Engineer: The nanobody covers a mostly helical surface, with hydrophobic side chains among polar and charged ones, on the CID domain of Caenorhabditis elegans CID domain-containing protein 1.

Target: MADFTEQTLRQKLTNLSNHPSSIQTTSAWLLQNHSNRELIIRVWLKTVKKETHGSKIVNLLYVANDVSQNARKTCPQFKDEFFPAIESSFRHAIELKNAKEVEHAIGKLINVWKDRQIFTPSQCKRLHEVHQQVK

Starting binder: QVQLQESGGGLVQAGGSLRLSCAASGYFSLPLSEGWYRQAPGKEREFVAAIYTMGRTEYADSVKGRFTISRDNAKNTVYLQMNSLKPEDTAVYYCAALYEGPSSKSEYWGQGTQVTVSS

Predicted complex (target, then binder):
Amino acid sequence: MADFTEQTLRQKLTNLSNHPSSIQTTSAWLLQNHSNRELIIRVWLKTVKKETHGSKIVNLLYVANDVSQNARKTCPQFKDEFFPAIESSFRHAIELKNAKEVEHAIGKLINVWKDRQIFTPSQCKRLHEVHQQVK
Amino acid sequence: QVQLQESGGGLVQAGGSLRLSCAASGYFSLPLSEGWYRQAPGKEREFVAAIYTMGRTEYADSVKGRFTISRDNAKNTVYLQMNSLKPEDTAVYYCAALYEGPSSKSEYWGQGTQVTVSS
């Protein structure tokens, strides 16, 4: 695996593809580097906010999903600290033109997170309320 | 990747019960459904039961009322409770899971567990 640097982090997040192996490999690398989670989350959110293509934002959301689901047992702080950035990314996404692909992904993610108890019921309610504002 | 491990198979008398388990481990992503399929000797694999995100279930007609699928999300485990077993239920039972990525879906299968129902 590549050594952890902020430059490598930016490259991995910017170069994400929608291929399952790209998402999974990136998420595994982030989890391996959970001691740097504050920087990871900050750069992730910055990358989301710079991105203009809905499909690339969806890839970034799937990375956050994979990290949050797979951190539950080994580093729950990663999951818990990711939540405010995820909420901010959803608020950003509802302002995008032609964001139907992102809106659809958001709805699916909230359903899975509620069903699998990834985030608390109140956290899922907050995300759902943001999602409803898009309408 | 997700790895699926079945357990709970065995030999049982007709009219008896078994509970199959399918424990998921490894990397988790966006699950759509988990389910059970079975394959008897000389026959094609056939659908038995499925459980979807948010809890909806689906059953093959041949098992309705006798089999119940359930999920324990805290343990990442899906169960198949099989009651009133018949010799025609004899088969290798496979756990399957369907996961969704941004643009494609991925299917994962367990190695199977043998269920033998004697008359």

Analyst: Every structure and binding effect here comes from computation, with nothing measured. Numbering runs sequentially along each chain and follows no antibody scheme.

Engineer: With that binder as the parent, what do Pro31→Ile in CDR1 and Ser103→Asn and Ser106→Leu in CDR3 do?

Analyst: The mutant is inferior by the score. Ile31 trades proline's packing against target Val112 and Arg116 for a backbone hydrogen bond to Arg116. Asn103 loses serine's hydrogen bond to target Asn18, and Leu106 meets target Pro20. The pose shifts, separating binder Leu30 from target Tyr62. The parent stays.

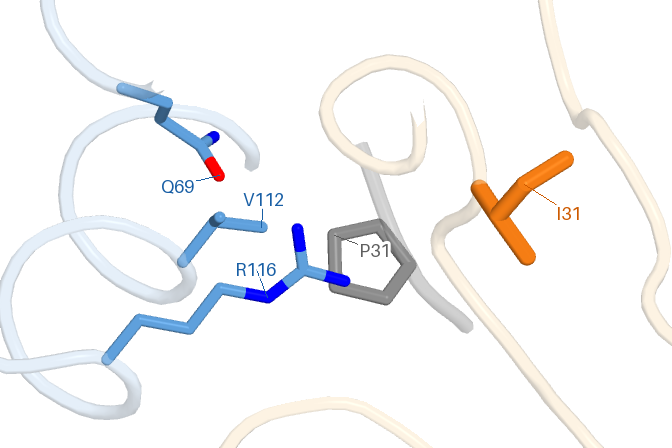
Pro31→Ile near target Gln69, Val112 and Arg116, with the old side chain gray, the new orange and target residues blue. Throughout, dashed lines are the polar contacts of just the one model drawn; the text goes by what most predictions agree on, which may be fewer bonds.

Engineer: What about Gly26→Asn, Thr53→Leu and Ser104→Val, one in each CDR?

Analyst: They are predicted to diminish binding sharply, and no reliable pose emerges. Gly26 and Ser104 only graze the target in the parent, whereas Thr53 rests against target Val112 and Asp115. Leucine may crowd that spot, but its effect isn't isolated.

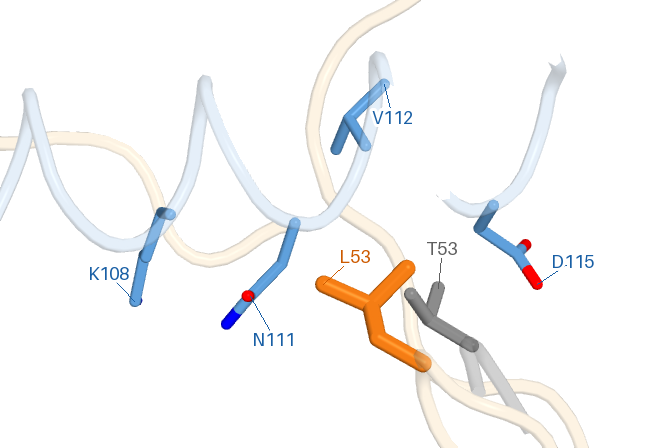
Thr53→Leu beside target Asn111, Val112 and Asp115.

Engineer: And Tyr27→Ala in CDR1 with Met54→Arg in CDR2?

Analyst: Far inferior by the score, with the binder's placement uncertain. The changes remove a ring lying against target Asn70 and a methionine touching target Asn111 and Asp115. Either loss could matter.

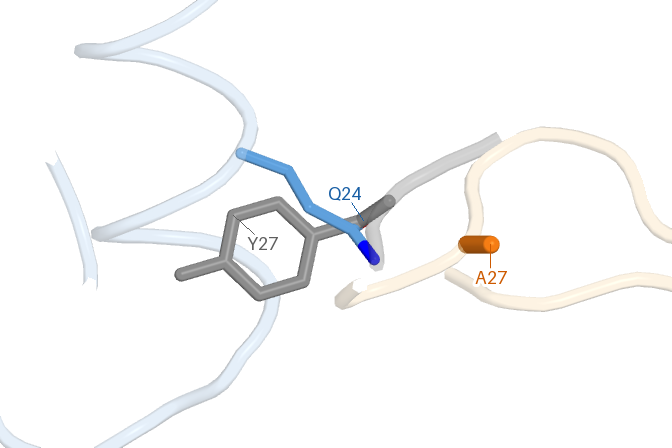
Tyr27→Ala near target Gln24, with the old binder overlaid on the new pose.

Engineer: How do Thr53→Ser and, in CDR3, Gly101→Phe fare?

Analyst: The score is essentially unchanged, so neither is kept. Phe101 reaches target Pro20 and Gln24, while Ser53, lacking threonine's methyl, gives up packing against target Val112 and Asp115. A gain and a loss may cancel.

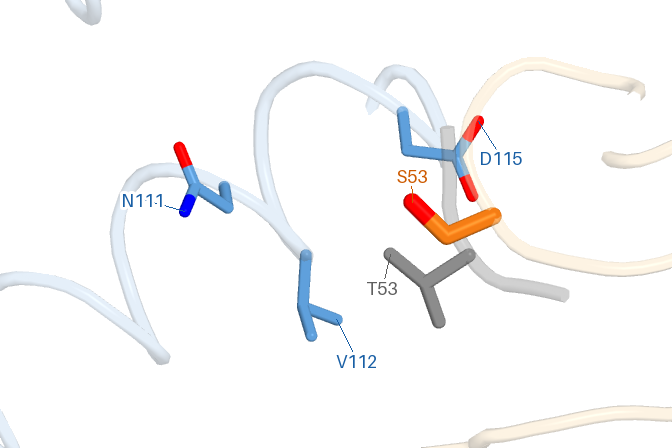
Thr53→Ser beside target Asn111, Val112 and Asp115.

Engineer: What of Met54→Gly, Gly101→Tyr and Ser103→Asn?

Analyst: This mutant is superior by the score and becomes the parent. Where Gly101 only brushes target Tyr62, tyrosine covers target Pro20, Ile23 and Gln24 and hydrogen-bonds to Gln24. That plausibly outweighs losing methionine's contacts and serine's hydrogen bond, though no change can be credited alone.

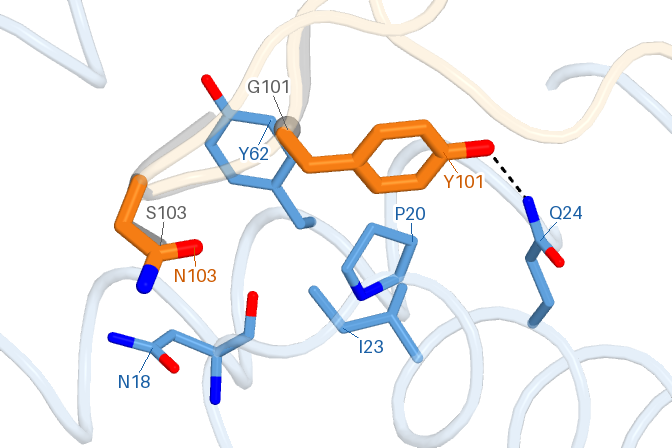
Gly101→Tyr and Ser103→Asn with target Asn18, Pro20, Ile23 and Gln24.

Engineer: What does Pro31→Ile do alone on this parent?

Analyst: It is predicted to boost binding and is carried forward. Ile31 stays against target Arg116 but leaves Val112, while the binder's framework Asn73 gains a hydrogen bond to Arg116, so the benefit may be indirect. The earlier setback with Ile31 may reflect its accompanying changes or the different parent.

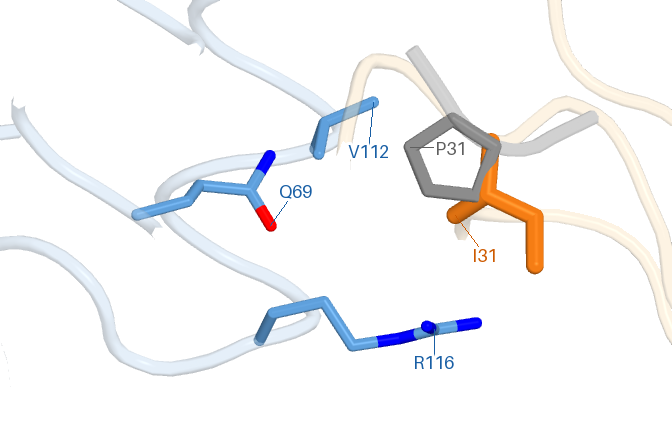
Pro31→Ile near target Gln69, Val112 and Arg116.

Engineer: And Phe28→Gly in CDR1?

Analyst: Predicted binding diminishes greatly. Phe28 lies against target Gln69 and bonds through its backbone to target Asn70; glycine merely skims target Asp66. Neighbouring binder Tyr27 also rearranges its contacts, suggesting that the ring helps shape the loop.

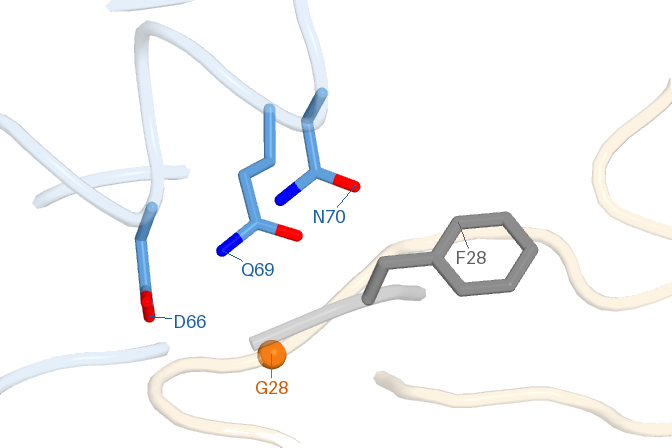
Phe28→Gly beside target Asp66, Gln69 and Asn70.

Engineer: How about Ser29→Phe, Gly54→Met and Tyr101→Phe?

Analyst: By the score, that is far inferior. In CDR1, Phe29 reaches target Ile23 and Gln24 but forfeits serine's hydrogen bond to target Asp66. Phe101, without the hydroxyl, retains only target Pro20. Met54 regains contact with target Asp115, which doesn't rescue the combination.

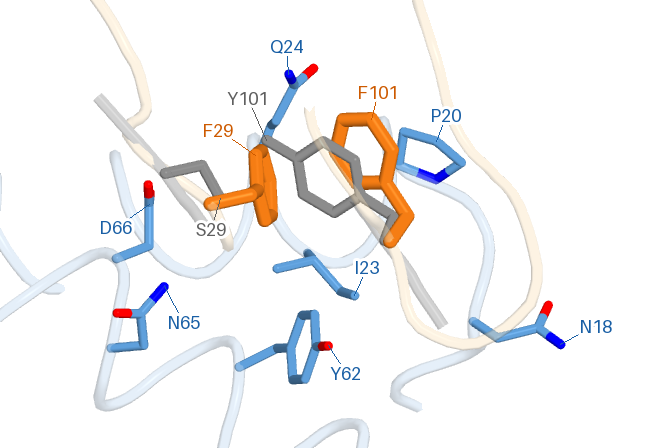
Ser29→Phe and Tyr101→Phe among target Pro20, Ile23, Gln24 and Asp66.

Engineer: What about Ser29→Asn by itself?

Analyst: It is predicted to diminish binding severely. The backbone bond to target Gln69 survives, but the bond to target Asp66 disappears, as with phenylalanine. Polarity alone seems insufficient: serine's short hydroxyl probably has the reach to suit that carboxylate.

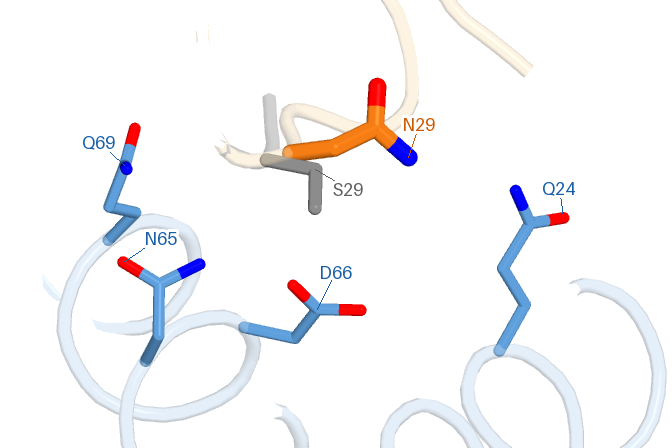
Ser29→Asn near target Asn65, Asp66 and Gln69.

Engineer: And Gly26→Asn alone?

Analyst: The mutant is inferior by the score. Either residue scarcely reaches target Asn70, so local contacts don't explain it. Elsewhere, binder Thr53 leaves target Asn111 and binder Pro102 leaves target Ile23; perhaps glycine's backbone freedom helps seat the binder.

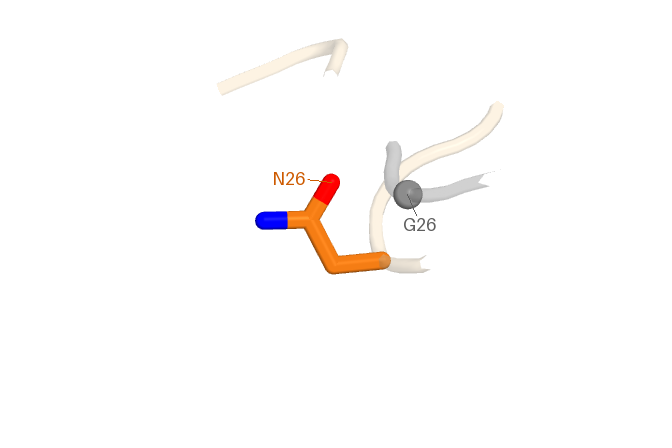
Gly26→Asn, with no target residue close enough to draw.

Engineer: What happens with Gly54→Asn, Gly55→Lys and Tyr101→Glu?

Analyst: Expected binding is much diminished, with no dependable pose. Glutamate replaces the ring covering target Pro20 and Ile23, a hydrophobic patch unlikely to welcome charge. Enlarging the CDR2 glycines near target Asp115 could also contribute.

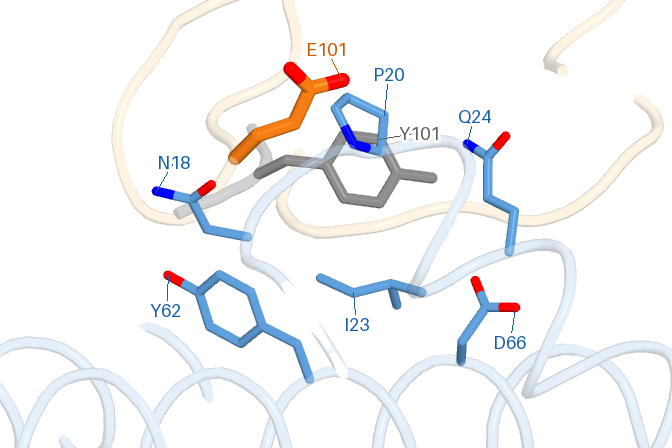
Tyr101→Glu near target Pro20, Ile23 and Gln24.

Engineer: And Leu30→Thr in CDR1 with Lys105→Asp in CDR3?

Analyst: The pair is far inferior by the score, and its placement is unresolved. Leu30 nestles against target Tyr62, Leu109 and Val112, which smaller, more polar threonine probably covers poorly. Lys105 has no stable contact, although reversing its charge may matter too.

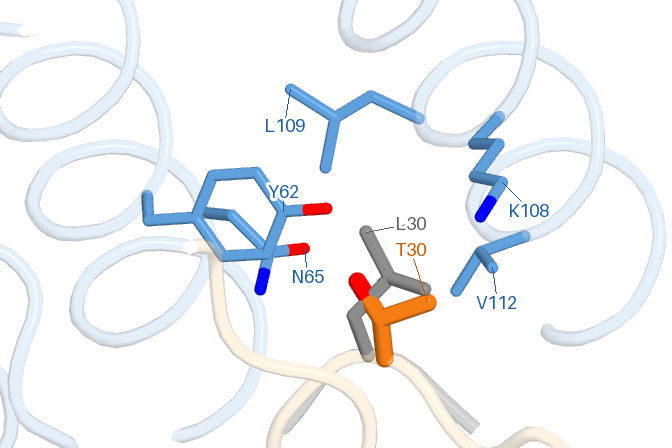
Leu30→Thr beside target Tyr62, Leu109 and Val112.

Engineer: How does Thr53→Asn compare?

Analyst: It is probably inferior by the score. Asn53 keeps target Val112 and Asp115 but leaves Asn111. It hydrogen-bonds to target Arg116 while binder Asn73 loses its own bond there, so the new bond may be merely an exchange. Threonine stays.

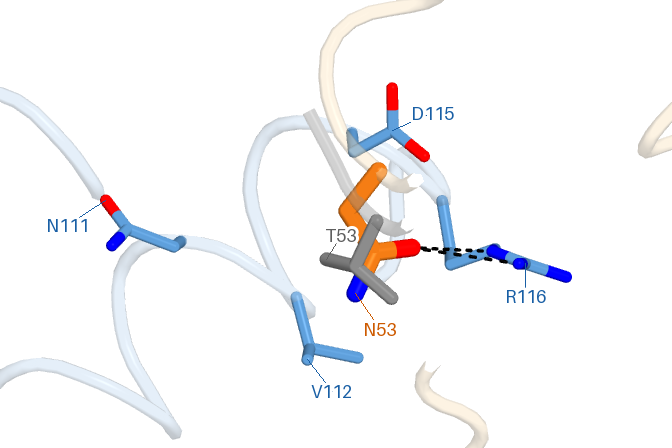
Thr53→Asn with target Asn111, Val112, Asp115 and Arg116.

Engineer: What about Leu30→Tyr and Asn103→Leu?

Analyst: Together they are predicted to diminish binding greatly, leaving no trustworthy pose. Tyrosine may be too bulky for Leu30's hydrophobic site, and Leu103's side chain cannot replace asparagine's hydrogen bond to target His19. The effects can't be separated.

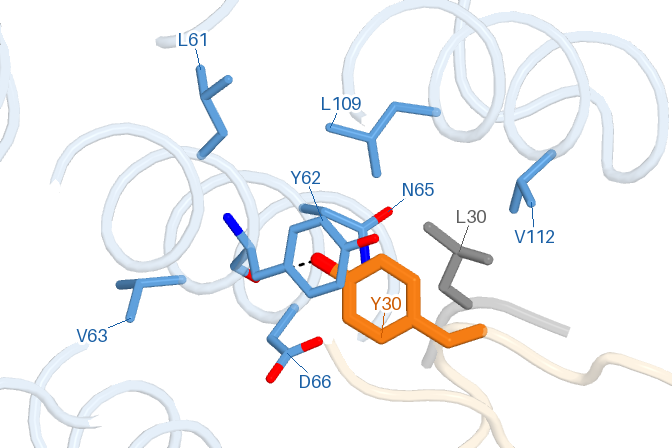
Leu30→Tyr among target Tyr62, Asn65, Leu109 and Val112.

Engineer: And Ile31→Asn with Asn103→Ser?

Analyst: These are predicted to boost binding, and both enter the parent. Asn31 keeps target Arg116, adds Val112 and hydrogen-bonds to target Gln69. The restored Ser103 trades the bond to target His19 for bonds to target Asn18's backbone. Compact polar residues seem to suit both sites, though either could drive the gain.

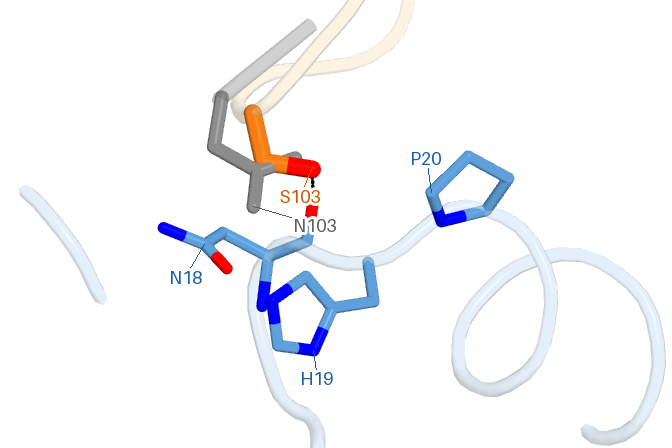
Asn103→Ser beside target Asn18, His19 and Pro20.

Engineer: What do Tyr27→Leu, Tyr101→Asp and Ser103→Asn do?

Analyst: The mutant is far inferior by the score and lacks a settled pose. It gives up Tyr27's ring and hydrogen bond at target Asp66, Tyr101's cover over target Pro20 and Ile23, and the serine at target Asn18. Any of these could contribute.

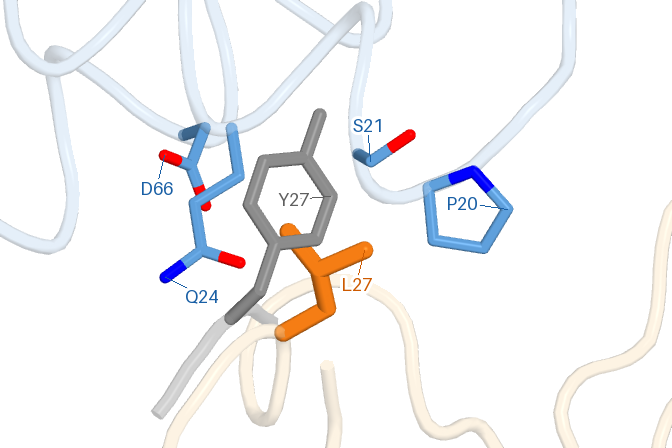
Tyr27→Leu near target Gln24 and Asp66, with the old binder overlaid on the new pose.

Engineer: Which design is best overall?

Analyst: The current parent, far superior to the start by the score, with a confidently predicted interface. Its net changes are Pro31→Asn, Met54→Gly and Gly101→Tyr.

Final binder: QVQLQESGGGLVQAGGSLRLSCAASGYFSLNLSEGWYRQAPGKEREFVAAIYTGGRTEYADSVKGRFTISRDNAKNTVYLQMNSLKPEDTAVYYCAALYEYPSSKSEYWGQGTQVTVSS

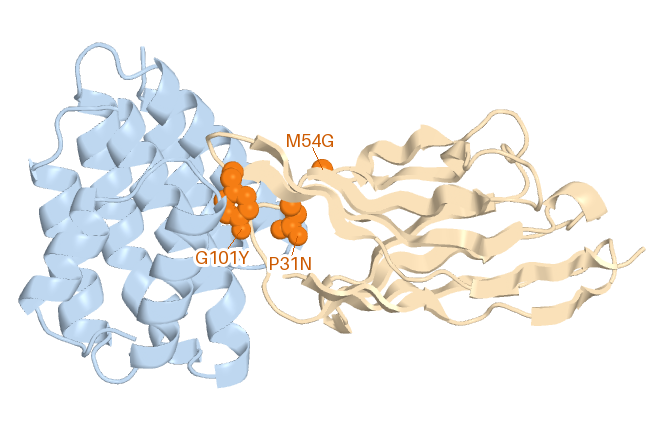
The final complex, target pale blue and binder pale orange, with side chains that differ from the start as orange spheres.

Engineer: So what does this target want from a binder?

Analyst: In CDR1, the predictions favor aromatic Tyr27 and Phe28 along target Asp66, Gln69 and Asn70, with Ser29's small hydroxyl at Asp66. Aliphatic Leu30 suits target Tyr62, Leu109 and Val112, and polar Asn31 reaches target Gln69.

In CDR3, they favor a hydrogen-bonding ring at 101 over target Pro20, Ile23 and Gln24, followed by Pro102 and Ser103 against target Asn18. Compact Thr53 serves CDR2. Binder Glu34, Arg71 and Glu100 form salt bridges with target Arg116, Asp115 and Lys108 respectively, though no mutant changes them.

The clearest things to avoid are stripping the ring from binder position 28, enlarging Ser29 and putting asparagine at 26. Resizing Leu30, replacing Tyr27 and placing an acid at 101 also look unfavorable, but that evidence comes only from combined changes.